# Fitting an antibody to a NifU N-terminal domain protein

The target was a NIF system FeS cluster assembly NifU N-terminal domain-containing protein: MYSPEVLDHFQAPRNVGEIADADAIGEVGNPISGNNIKLYLKIDDERITDARFRTFGCAASIAASSKLTEIIIGQTLEDAQQIQNDTVAEALGGLPPTKMHCSAMAADGVHTAVENYRKRQGLS

The starting binder was an antibody Fv: VH: QVQLVQSGAEVKKPGASVKVSCKASGYTFTDYYLNWVRQATGQGLEWMGWIDPYNGDTGYAQKFQGRVTMTRNTSISTAYMELSSLRSEDTAVYYCARTLGLGSEFSFPYWGQGTTVTVSS VL: QSVLTQPPSVSAAPGQKVTISCSGSSSNIELGEVSWYQQLPGTAPKLLIYDDDLRASGIPDRFSGSKSGTSATLGITGLQTGDEADYYCGTRDLSGGIYGVFGGGTKLTVL

Binder residues are labelled VH or VL, and residues without a chain label belong to the target. Numbering runs sequentially along each chain and follows no antibody scheme.

The site combined a strand carrying R54 and F56, the adjoining G57 and C58, helical residues such as F10 and I62, and several surrounding loops. CDR-H1 and CDR-H2 met the strand, CDR-H3 reached F10, P13, V16 and I62, and VL touched residues including Y2, S33, N35 and K99. All structures and binding effects here were computed, not measured, and may be mistaken.

## The polar contacts at N35 and R54

The first mutant carried VL R92S, replacing a CDR-L3 arginine that hydrogen-bonded to N35. I'd call it a loser for predicted binding against the parent, meaning the best design so far. Serine made no stable contact with the target, probably because it was too short to reach N35.

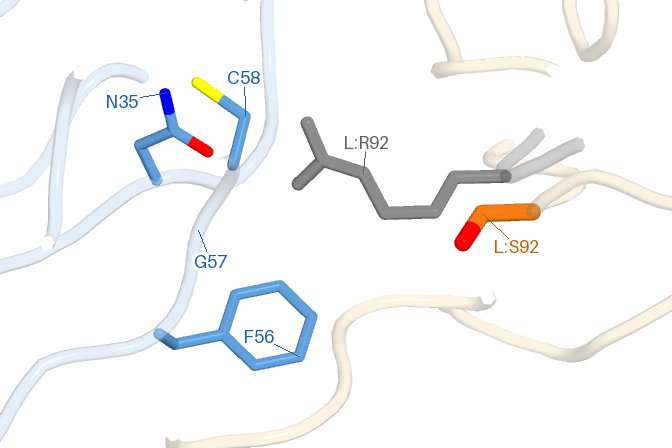
VL R92S is shown with the old side chain in gray, the new one in orange, and target N35, F56, G57 and C58 in blue. Throughout, dashed lines are the polar contacts of just the one model drawn; the discussion ignores those that don't recur across predictions.

The next mutant paired VH D52Y with VL R92Y, replacing the aspartate salt-bridged to R54 and the arginine bonded to N35. After these edits, the binder was predicted to hold on far more loosely than the parent. It could not be placed reliably on the target. Trading charged partners for bulky rings plausibly hurt, but neither edit could be blamed alone.

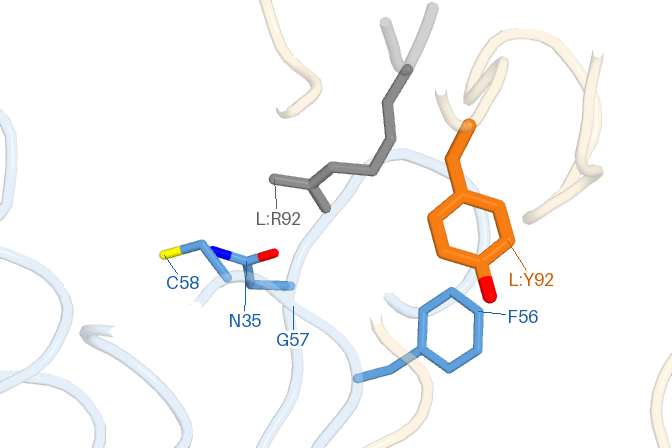
VL R92Y is shown near target N35, F56, G57 and C58.

## Around F10

VH L100R replaced a CDR-H3 leucine that rested against F10. The sequence containing it was predicted to bind much more loosely, and no dependable bound arrangement emerged. A long, charged side chain was probably a poor substitute at this hydrophobic contact.

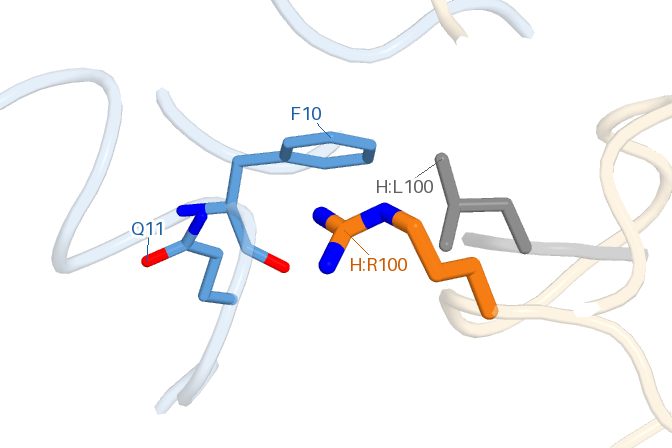
VH L100R is shown beside target F10 and Q11.

VL Y50W changed a framework tyrosine that also lay against F10. What followed was an enhancement of predicted binding, and this mutant became the parent. Tryptophan kept F10 and also reached L7 and A59, suggesting that its larger ring covered more of the nonpolar surface.

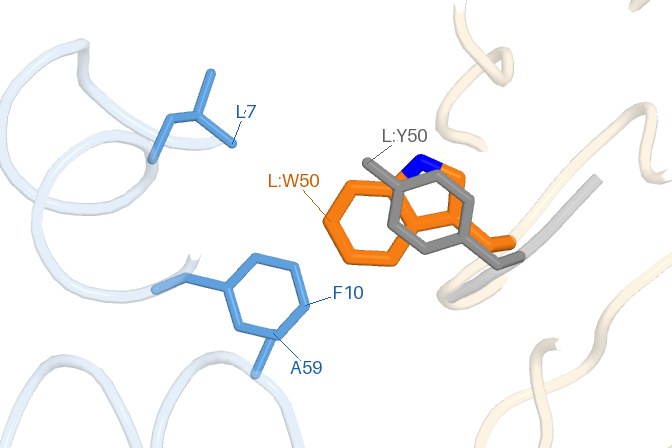
VL Y50W is shown with target L7, F10 and A59.

## The S33 loop and the surface around F56

VL L94V shortened a CDR-L3 leucine that touched S33. When introduced into this binder, it had essentially no effect on predicted binding and was not kept. Valine still touched S33, so the smaller side chain apparently did the same job.

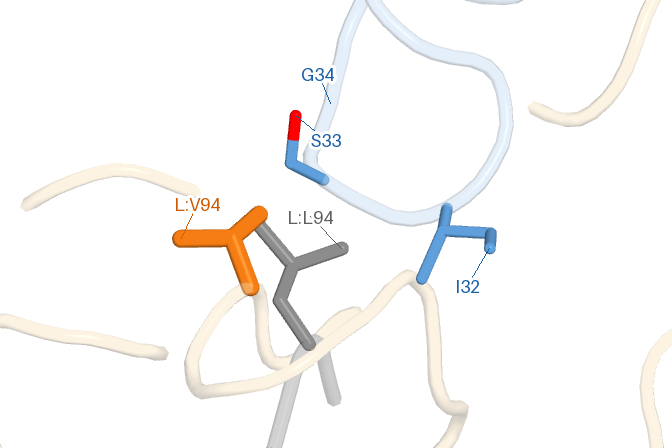
VL L94V is shown beside target I32, S33 and G34.

VH Y33W and VH L102I came together. The tyrosine had leaned on F56, while the leucine sat among P13, V16 and I62. I'd call the pair a winner for predicted binding, and both were carried forward. Tryptophan stayed on F56, and isoleucine retained the leucine's partners while adding F53. A broader ring, a better-fitting branch or both could explain the gain.

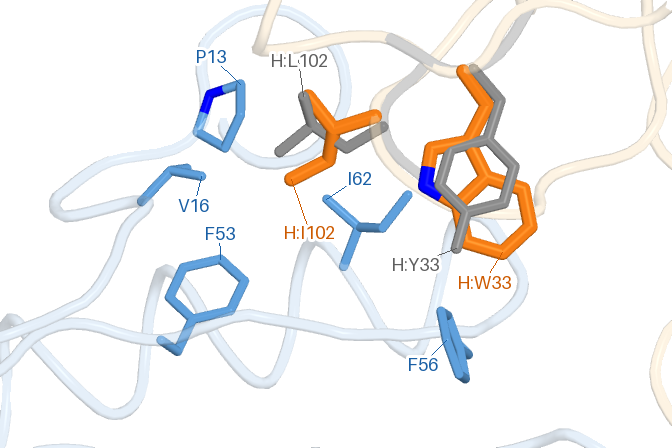
VH L102I and VH Y33W are shown with target P13, V16, F53, F56 and I62.

VH S104G removed a side chain from a residue that touched F56 and hydrogen-bonded to the G57 backbone. After the edit, the modelled binder held on about as tightly as the parent, which stayed in place. Glycine only grazed T55, F56 and G57, and VL W50 lost touch with L7. Those lost interactions may have been worth little, or glycine's freedom may have compensated.

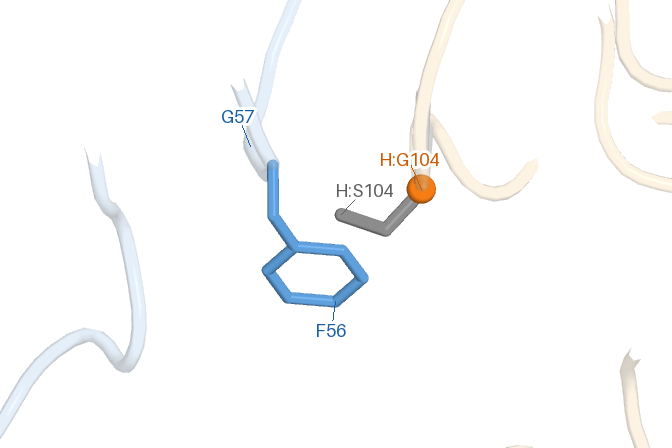
VH S104G is shown next to target F56 and G57.

VL L94V was then tried on the parent carrying VH W33 and VH I102, again replacing the leucine against S33. This sequence was predicted to bind more tightly and became the parent. Valine kept the S33 contact, while elsewhere VH G103 gained a backbone-to-backbone hydrogen bond with G57. The local contacts did not explain why the same edit had been neutral earlier; its value may have depended on how the edited VH sat.

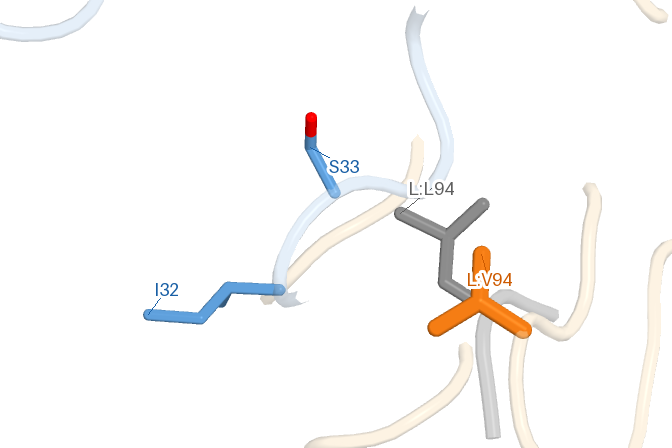
VL L94V is shown with target I32 and S33.

The binder was next changed by VH Y54E and VL V94Y, at a tyrosine lying against E18 and R54 and the valine against S33. What followed was a severe impairment of predicted binding. Glutamate kept R54 but lost E18, and the new tyrosine still touched S33. The hydrogen bonds from VH G103 to G57 and from VL R92 to N35 disappeared. Repulsion from E18 or crowding near S33 could have contributed, though the pairing left their shares unknown.

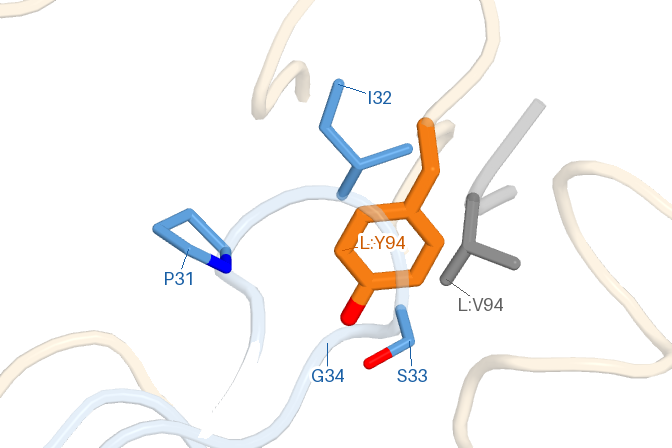
VL V94Y is shown alongside target P31, I32, S33 and G34.

## CDR-H3 between the strand and the helices

VH G103I and VL G100Y replaced the glycine bonded to G57 and a CDR-L3 glycine with no lasting target contact. When introduced together, they impaired predicted binding. Isoleucine met R54 and T55 but lacked the G57 bond, and tyrosine found no regular partner. A branched residue may have disfavored the backbone shape behind that bond, although the VL edit could also have mattered.

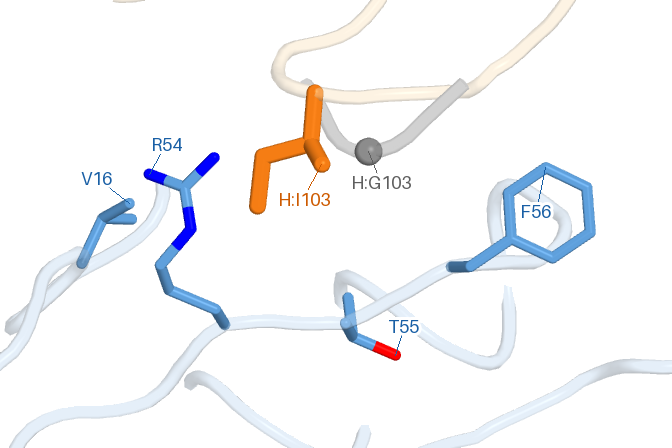
VH G103I is shown with target V16, R54, T55 and F56.

VH W33V and VH S104V altered residues that both touched F56. I'd call this combination a loser for predicted binding. VH V33 fell out of contact, while VH V104 kept F56 and formed a backbone bond to G57 as VH G103 lost its own. VH D52 gained contact with F56, and VL I98 shifted from F56 to G34. Losing the large ring on F56 was a plausible cost, but it was not tested alone.

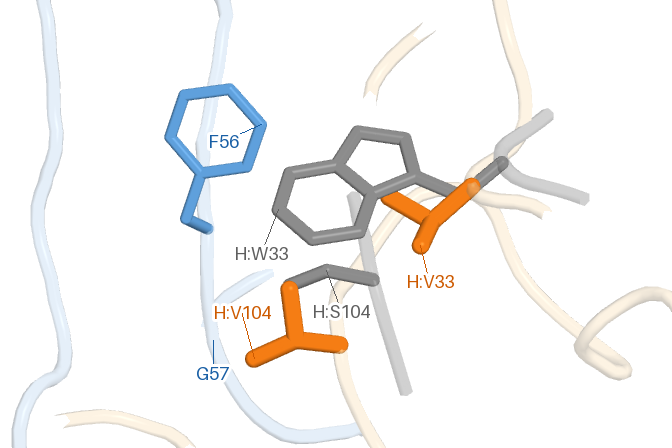
VH S104V and VH W33V are shown near target F56 and G57.

VH S104I and VH E105L replaced the serine on F56 and a glutamate that by then only brushed G57 and A59. After these edits, the binder was expected to hold on more loosely than the parent. Isoleucine reached F10, C58, A59 and I62, and leucine took over F56, but VH I102 lost F53 and I62. The loop seemed to have rearranged, gaining hydrophobic contacts at the expense of better ones.

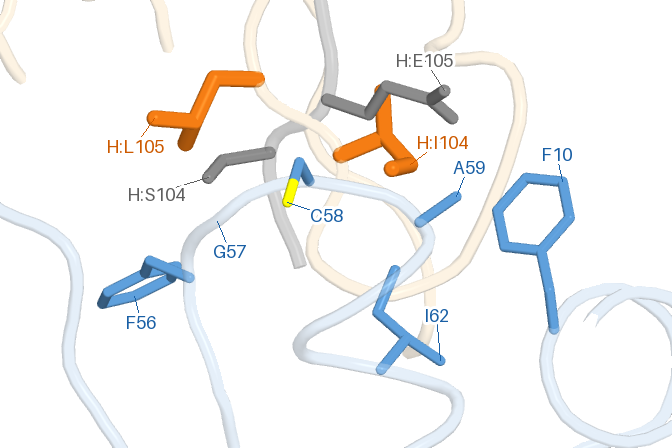
VH S104I and VH E105L are shown with target F10, F56, G57, C58, A59 and I62.

VH G101D added a side chain where glycine had lightly skimmed F10 and I62. The sequence containing it bound far more loosely in the prediction. Aspartate pressed against those same residues, probably burying a charge in a tight, oily space with nothing to balance it.

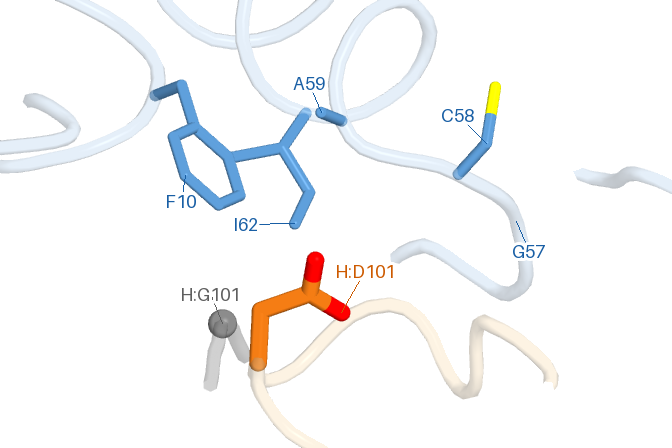
VH G101D is shown among target F10, G57, C58, A59 and I62.

VH L100V shortened the leucine resting on F10. The computed consequence was impaired binding, and the parent was retained. Valine still touched F10, and VH E105 gained contact with C58, so the contacts alone did not explain the loss. Taken with VH L100R, the result suggested that leucine's reach and shape mattered as well as its hydrophobicity.

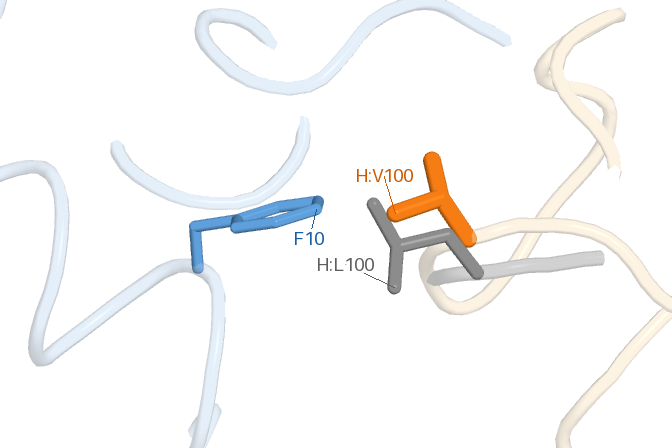
VH L100V is shown against target F10.

## The whole interface

The best design carried VH Y33W, VH L102I, VL Y50W and VL L94V, and was predicted to bind far better than the start: VH: QVQLVQSGAEVKKPGASVKVSCKASGYTFTDYWLNWVRQATGQGLEWMGWIDPYNGDTGYAQKFQGRVTMTRNTSISTAYMELSSLRSEDTAVYYCARTLGIGSEFSFPYWGQGTTVTVSS VL: QSVLTQPPSVSAAPGQKVTISCSGSSSNIELGEVSWYQQLPGTAPKLLIWDDDLRASGIPDRFSGSKSGTSATLGITGLQTGDEADYYCGTRDVSGGIYGVFGGGTKLTVL

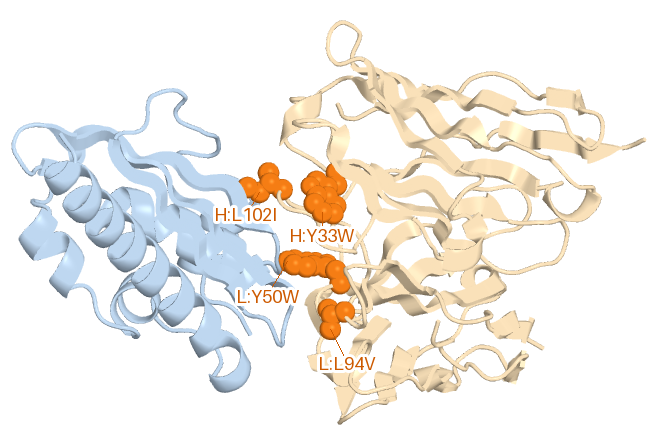
The final complex is shown with the target in pale blue, the binder in pale orange, and side chains that differ from the start as orange spheres.

The predictions favored well-fitted nonpolar side chains on the target's hydrophobic surfaces. Around F10, that meant tryptophan at VL 50 and leucine at VH 100. Tryptophan at VH 33 against F56 and isoleucine at VH 102 among P13, V16, F53 and I62 were favored as a pair. A compact valine at VL 94 suited S33, though it helped only once that pair was present.

The favored design also kept its polar partners: aspartate at VH 52 for R54, tyrosine at VH 54 across E18 and R54, and arginine at VL 92 for N35 and the S33 backbone. VL E33 and VL D51 formed salt bridges with K99, but were never varied.

Within CDR-H3, the predictions favored keeping glycine at VH 101 and, less certainly, glycine at VH 103 and a small residue at VH 104. They argued against putting charge at VH 100 or VH 101 beside F10, removing established polar partners, and adding bulk that displaced well-seated neighbors.